The starting design was a 65-residue minibinder with two helices, modelled against the large ribosomal subunit protein bL25 from Bacillota.

Target sequence: MFTLKVEKRENDSKGRQLRRQGIIPAVLYGKHLEESVSLQLPVQEAQKFLRTNFIGSKVELEIGKKKHLAILKEATYTPGVNKLEHLSFQALKAGEKVKSVAKVILSGKEKVKEGLVMQILDEISYIALPMDIVDRIEVNVEKLVLGDVITVADLEFVKNKSVEVQNALDTVVVTVTMPKKYVEETEETETAADEVALVGDTAEDEKAKEEASE

Starting binder: GLDLSGFSREELREIFRTFDRNQKKHIRVIEQLARSGQKEAAEENLEWYKEMNEAEYDFEKEENQ

Modelled complex:
């Protein structure tokens, strides 16, 4: 578990001023805290932390000589330039359930003979006790064949009675298909929203060329 | 069209059985992509879905002769 040294800050400096000085503002909050704690840390330490940690990672915050168990709830970036602006942490208390996310990591993609392995869901949302918090879930896809689909219901993580998964069980995590326009995968995270657009809208687009050759 | 020429007949049987087992889930893929604003990806997967059904029909026709 990563230990992150942070300082309490007085709220007399604007965040832009701190960031110009190489300092990232942060906050620690929690149900067992009477009020949120304003924090700051050097940008270099924040970046070092984020190289190996994700939203939902447990972290030990060292504030002065005291240590607090927390999870990273949010990392805020400037759009377009991807510059870190702020970190939000939620304090953990043993015996109290907390909402978290785990990043879905695929393994064995290189062993899939034919087809494009498409990751559709990037994270699993869940509720668990601090001792049961994980920041990543590995999904082994090496034995998948063309036409396979993995849903949230299929994951071992969902079968763990220590966690309460929040995603709909029929949510697709991974599929293996062969659409011609996706011959080369990008690493873009394009599955941010679950806003609805029905398959009927896709079928209403008669220019979808169902007879289209590939 | 869909190019499945790299697969043996045994492999094609497994692919089509797997595809049939996941028919509704492939529709869910298309819906989920469309809902996330990935309209081009949804259309591409819809095309693939239709082509897979056509290929399966042709494969079953050959198997039943």
């Amino acid at each position: 578990m990563f230990t992150l040294k942070v300082e309490k800050r007085e709220n007399d400096s604007k965040g832009r001023q701190l960031r110009r000085q190489g300092i990232i503002p942060a906050v620690l909050y929690g149900k067992h805290l009477e009020e949120s704690v304003s924090l700051q840390l050097p940008v270099q330490e924040a970046q070092k932390f984020l190289r190996t940690n994700f939203i939902g990672s447990k972290v030990e915050l060292e504030i002065g000589k005291k240590k607090h168990l927390a999870i990273l709830k949010e990392a805020t970036y400037t759009p377009g330039v991807n510059k870190l602006e702020h970190l939000s942490f939620q304090a953990l208390k043993a015996g109290e359930k907390v909402k978290s996310v785990a990043k879905v990591i695929l393994s064995g993609k290189e062993k899939v003979k034919e087809g494009l392995v498409m990751q559709i869901l990037d994270e699993i949302s869940y509720i668990a006790l601090p001792m049961d918090i994980v920041d990543r879930i590995e999904v082994n896809v090496e034995k998948l064949v063309l036409g396979d689909v993995i849903t949230v219901a299929d994951l071992e993580f969902v079968k763990n009675k220590s966690v309460e998964v929040q995603n709909a069980l029929d949510t697709v995590v991974v599929t293996v298909t062969m659409p011609k326009k996706y011959v080369e995968e990008t690493e873009e995270t394009e599955t941010a929203a679950d806003e609805v657009a029905l398959v009927g809208d896709t079928a209403e687009d008669e220019k979808a060329k169902e007879e289209a050759s590939e | 069209g869909l190019d499945l020429s790299g697969f043996s007949r045994e492999e094609l049987r497994e692919i089509f059985r797997t595809f049939d087992r996941n028919q509704k889930k492939h529709i869910r893929v298309i819906e989920q992509l469309a809902r996330s604003g990935q309209k081009e990806a949804a259309e591409e997967n819809l095309e693939w879905y239709k082509e897979m059904n056509e290929a399966e029909y042709d494969f079953e026709k050959e198997e039943n002769q």

The first helix lay along the target's V145 to T151 stretch and reached across to M118, I120, V172 and T175. From the second helix, W48 rested against the target's L146, G147, T177 and M178, while L46 and K50 met its acidic C-terminal region. All structures here were predicted, and the binding outcomes were computed from their interfaces rather than measured. Each mutant was compared with the parent, meaning the best design up to that point.

## Position 28, alanine

Changing R to A at position 28 was predicted to be severely damaging. In the binder's first helix, arginine had lain against the target's V172. Alanine hardly reached it, and the binder shifted. Arginine's long hydrocarbon stem can cover a nonpolar neighbor, which was probably part of its value.

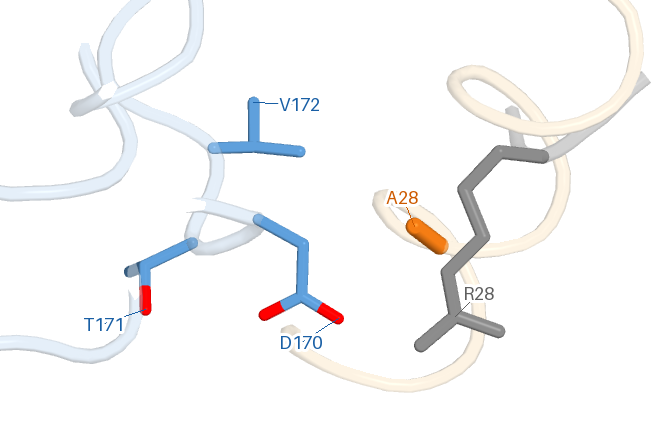
R to A at position 28 near the target's D170, T171 and V172, with the old side chain gray, the new one orange and target residues blue. Only one of the repeated predictions is pictured each time, with dashes for its possible hydrogen bonds; only those that persist from model to model count as bonds in the text.

## Position 29, isoleucine

With V to I at position 29, predicted affinity fell. Valine had touched the target's V172 and T175, and isoleucine added I120 and V149. But the binder moved: although its E44 reached the target's K180, its K25 lost a salt bridge to D154 and its H26 left V149. The extra bulk may have displaced the first helix.

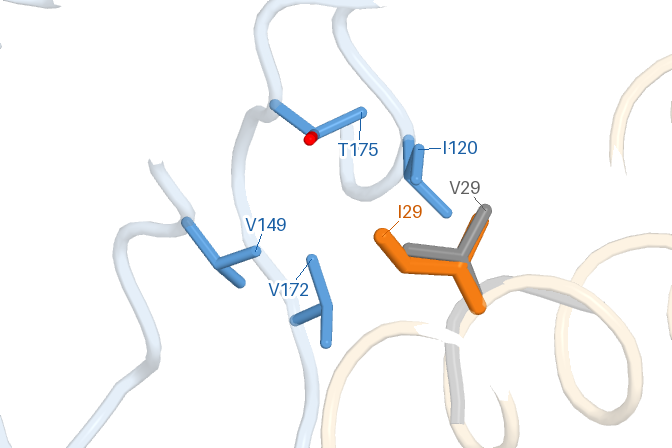
V to I at position 29, with the target's I120, V149, V172 and T175.

## Position 18, methionine

The change from T to M at position 18 sharply reduced predicted binding. Threonine had nestled against the target's V145, G147 and D148, whereas the mutant could not be placed reliably. A long side chain may not fit where the first helix runs so close to the target.

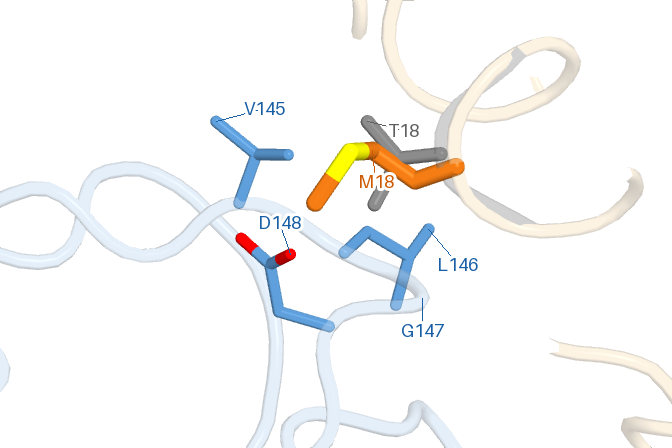
T to M at position 18, overlaid on the parent's pose beside the target's V145 to D148.

## Position 7, leucine

The mutant with F to L at position 7 was inferior by the score. Phenylalanine, in the binder's N-terminal loop, had leaned on the target's E114. Leucine only grazed it in an altered pose, suggesting that the ring's reach mattered.

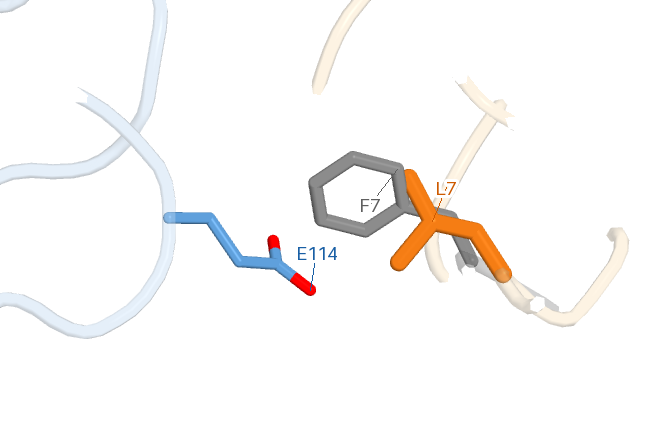
F to L at position 7, beside the target's E114.

## Position 50, serine

Predicted affinity fell with K to S at position 50. Lysine had formed a salt bridge from the second helix to the target's E210. Short, uncharged serine found no lasting partner, and the missing attraction may have contributed.

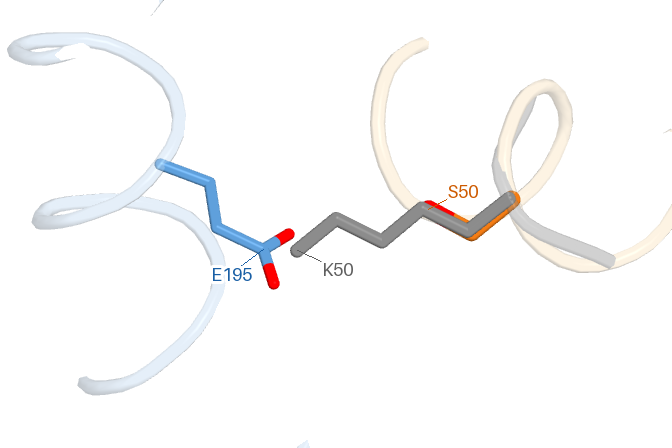
K to S at position 50, with the target's E195.

## Position 50, leucine

Changing K to L at position 50 was predicted to be damaging. The bridge to the target's E210 disappeared again, and the binder moved. Leucine suits a helix well, but it made no stable contact to replace the one lost.

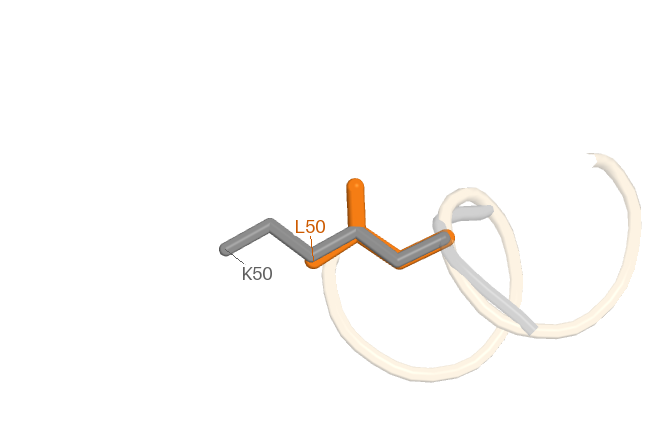
K to L at position 50, with no target residue near enough to draw.

## Position 30, phenylalanine

With I to F at position 30, predicted binding dropped steeply. Neither side chain held a consistent contact with the target from this first-helix site. The binder shifted, but the contacts did not explain the loss.

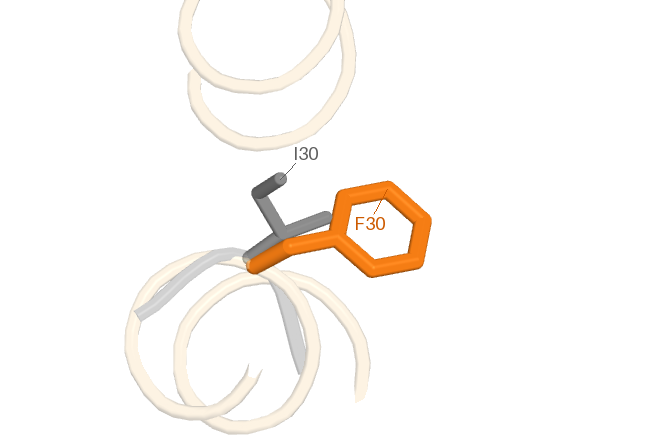
I to F at position 30, with no target residue close enough to show.

## Position 36, aspartate

The S to D change at position 36 was far inferior by the score. Serine, late in the first helix, had no regular target partner, and the mutant's placement was uncertain. No lost contact at this site accounted for the result.

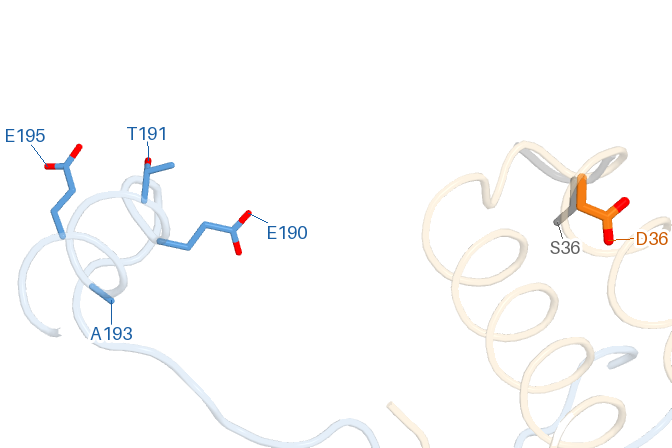
S to D at position 36, with the target's E190, T191, A193 and E195.

## Position 36, histidine

Predicted binding was reduced by S to H at position 36. Like serine, histidine had no persistent target contact. The binder resettled with its E44 against the target's K180, but also with its E11 near the like-charged E114. Since both replacements fared poorly, serine may help shape the end of the helix.

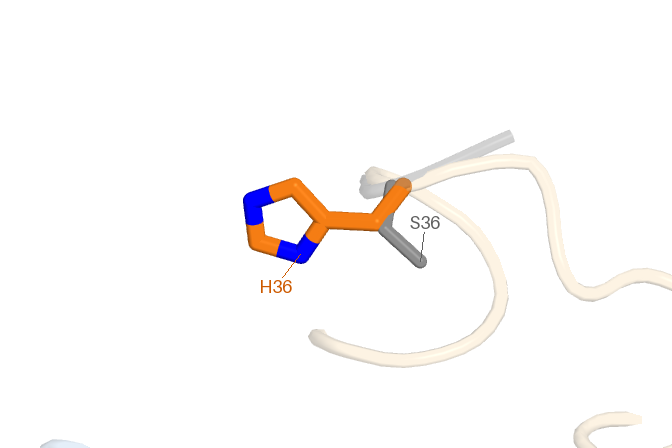
S to H at position 36, with no target residue in drawing range.

## Position 46, methionine

Changing L to M at position 46 was predicted to be tolerated. Leucine's contact with the target's T202 vanished and the pose changed, so that contact seemed to contribute little. The starting design remained the parent.

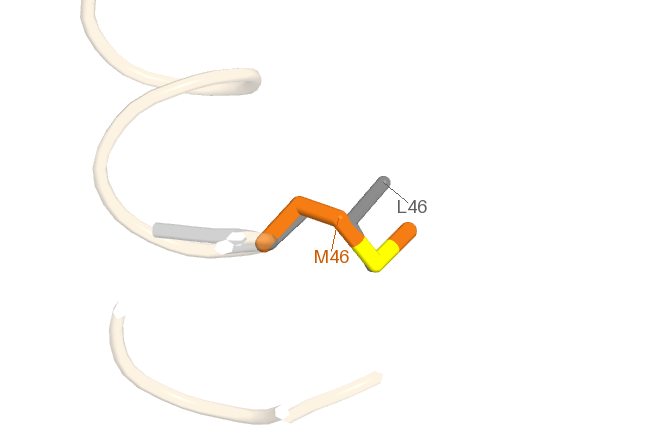
L to M at position 46, with no target residue near enough to show.

## Position 48, phenylalanine

With W to F at position 48, predicted affinity rose. The smaller ring kept tryptophan's contacts with the target's L146, T177 and M178, though not G147. The binder shifted, and its E44 formed a salt bridge with the target's K180. Phenylalanine plausibly covered this largely nonpolar patch while letting the helices settle more comfortably. This mutant became the parent.

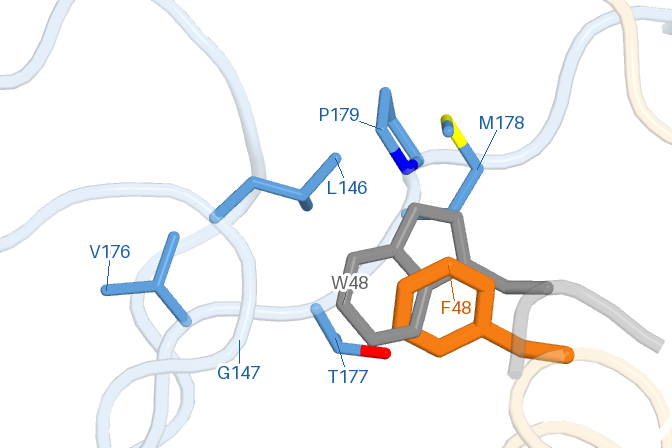
W to F at position 48, with the target's L146, G147 and V176 to P179.

## Position 29, alanine

The change from V to A at position 29 was predicted to be advantageous. In the new parent, valine touched the target's I120, V149, V172 and T175, while alanine kept only V172. As the binder moved, its N-terminal loop made new contacts: L4 met the target's M178, F7 met K113, and G6 formed a backbone hydrogen bond to K113.

Together with the isoleucine result, this suggested that a small side chain here lets the whole binder sit better, even if it touches less itself. The new parent carried both F48 and A29.

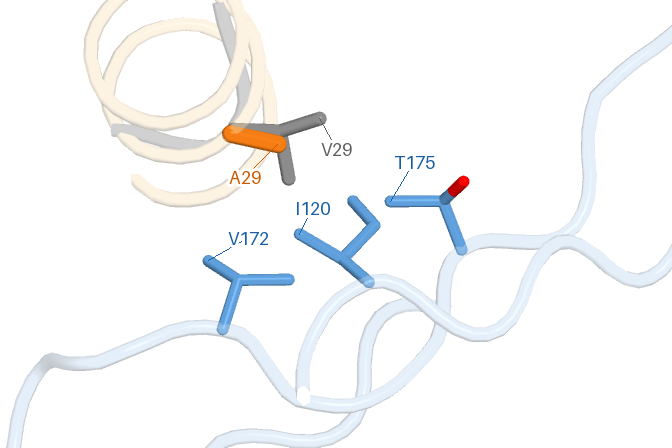
V to A at position 29, with the target's I120, V172 and T175.

## Position 41, leucine

Predicted affinity fell with A to L at position 41. Both residues touched the target's M118 from the second helix, but the mutant lost the contacts that the binder's L4, G6 and F7 had just gained. Added bulk here may have disturbed the fit farther away.

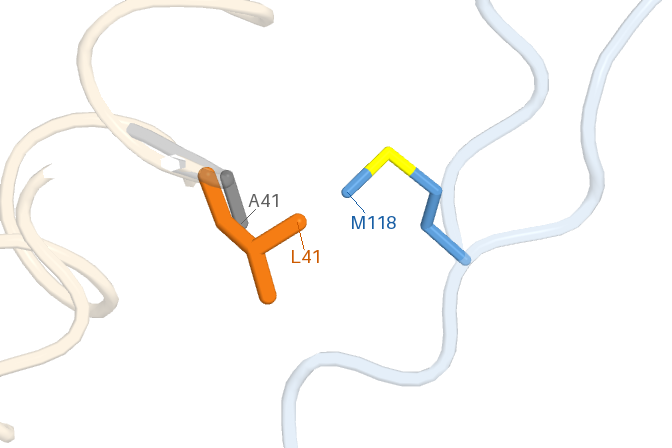
A to L at position 41, beside the target's M118.

## Position 48, glutamate

Changing F to E at position 48 was predicted to be highly damaging. In this parent, the ring covered the target's L146, G147, T177 and M178. Glutamate left no dependable binding pose, probably because it removed the aromatic surface and put a charge against a hydrophobic patch.

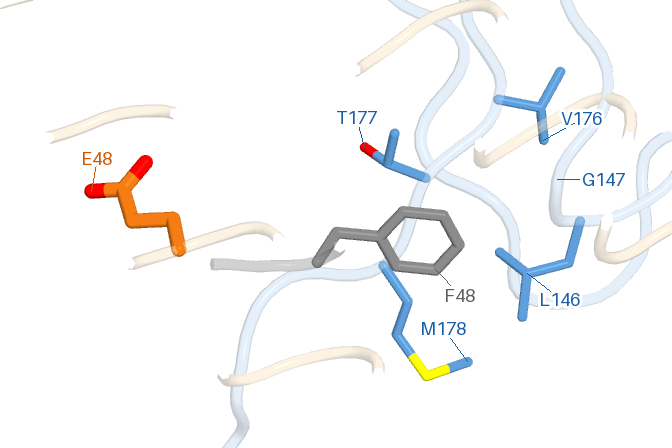
F to E at position 48, overlaid on the parent's pose with the target's L146, G147 and V176 to M178.

## Position 41, serine

With A to S at position 41, predicted binding was essentially unchanged. Serine kept the contact with the target's M118. Set beside leucine, it suggested that size mattered more here than polarity. The parent kept alanine.

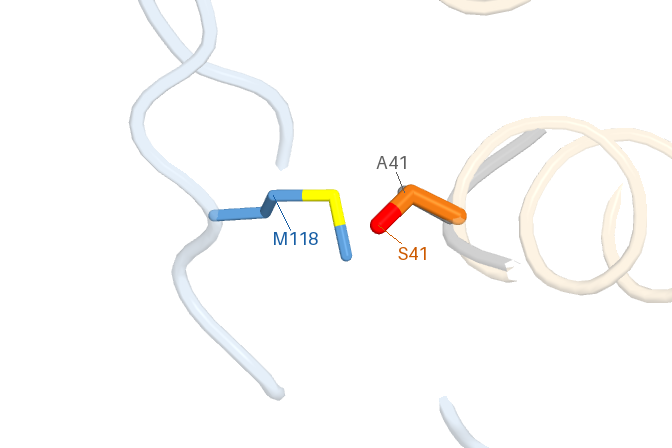
A to S at position 41, beside the target's M118.

## Position 50, tyrosine

The K to Y change at position 50 was predicted to be tolerated, and the parent kept lysine. That lysine now paired with the target's E195, while tyrosine had no steady partner. A salt bridge was thus dispensable here, although serine and leucine had been costly in the starting design. The different parent or tyrosine itself could have been responsible.

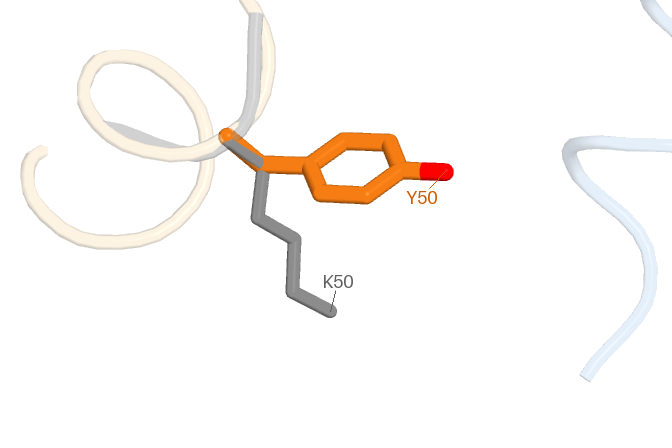
K to Y at position 50, with no target residue close enough to draw.

## Position 31, glutamine

Changing E to Q at position 31 left predicted affinity about level and was not carried forward. Neither residue engaged the target consistently from the first helix. The binder shifted and its K50 parted from the target's E195, again at no clear cost.

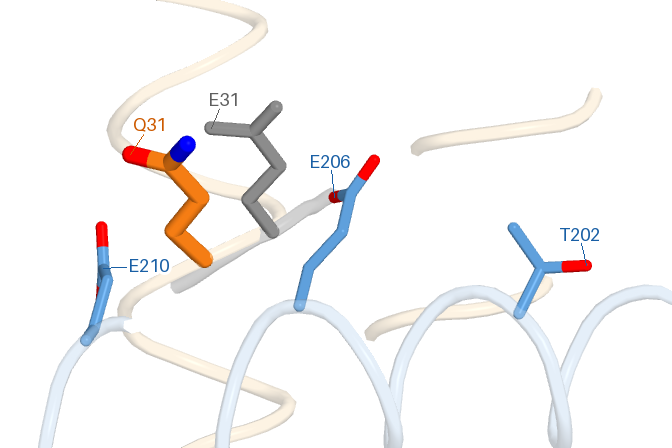
E to Q at position 31, with the target's T202, E206 and E210.

## Position 54, asparagine

The mutant with E to N at position 54 roughly matched the parent by the score and did not replace it. This second-helix site had no stable target contact before or after. The pose moved, and the binder's K50 once more lost its bridge to the target's E195.

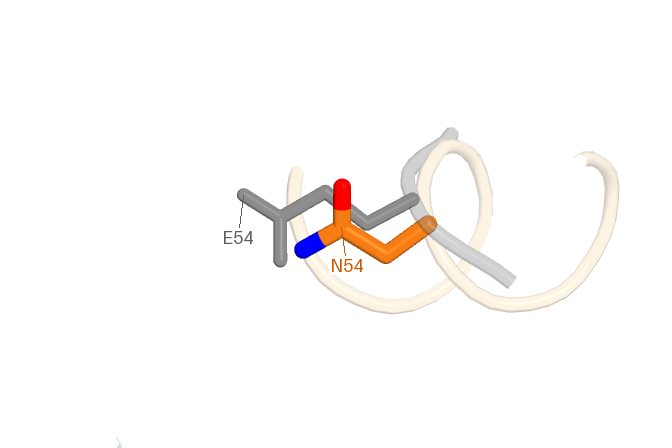
E to N at position 54, with no target residue within drawing range.

## The resulting design

The best design combined W to F at position 48 with V to A at position 29. It was far superior to the start by the score, and its interface was predicted with confidence.

Final binder: GLDLSGFSREELREIFRTFDRNQKKHIRAIEQLARSGQKEAAEENLEFYKEMNEAEYDFEKEENQ

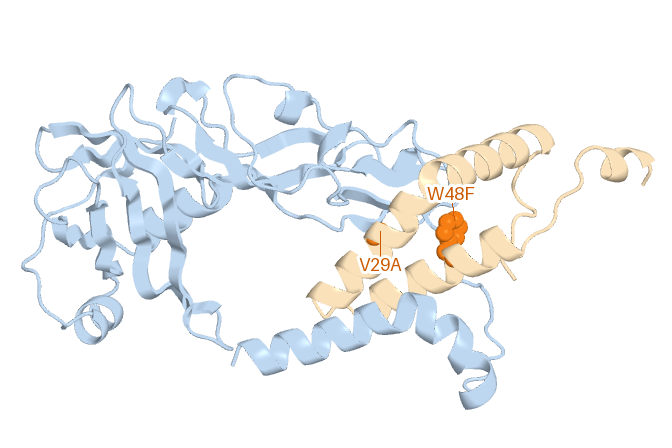
The final complex, with the target pale blue, the binder pale orange and the side chains that differ from the start as orange spheres.

## What this target wants

The predictions favored an aromatic ring at binder position 48, over the target's L146, G147, T177 and M178, with phenylalanine preferred to tryptophan. They also favored small residues at the close approaches: alanine at 29 against the target's V172, alanine or serine at 41 against M118, and threonine over methionine at 18.

Longer side chains suited the edges. In the final model, the binder's R28 lay on the target's V172 and formed a salt bridge with D170, while the binder's F7 touched K113, E114, L146 and M178. Polar contacts also ran along the first helix, though these positions were never varied: N22 and H26 hydrogen-bonded to the backbone of the target's G147, Q32 did so to that of V172, and K25 paired with D154.

The predictions argued against extra bulk at binder positions 18, 29 and 41, a negative charge at 48, and shortening R28 or F7. They also favored keeping I30 and S36, for less clear reasons. Lysine was a reasonable choice at 50, but contacts with the target's acidic C-terminal region came and went, and appeared less important than a close fit on the nonpolar surface.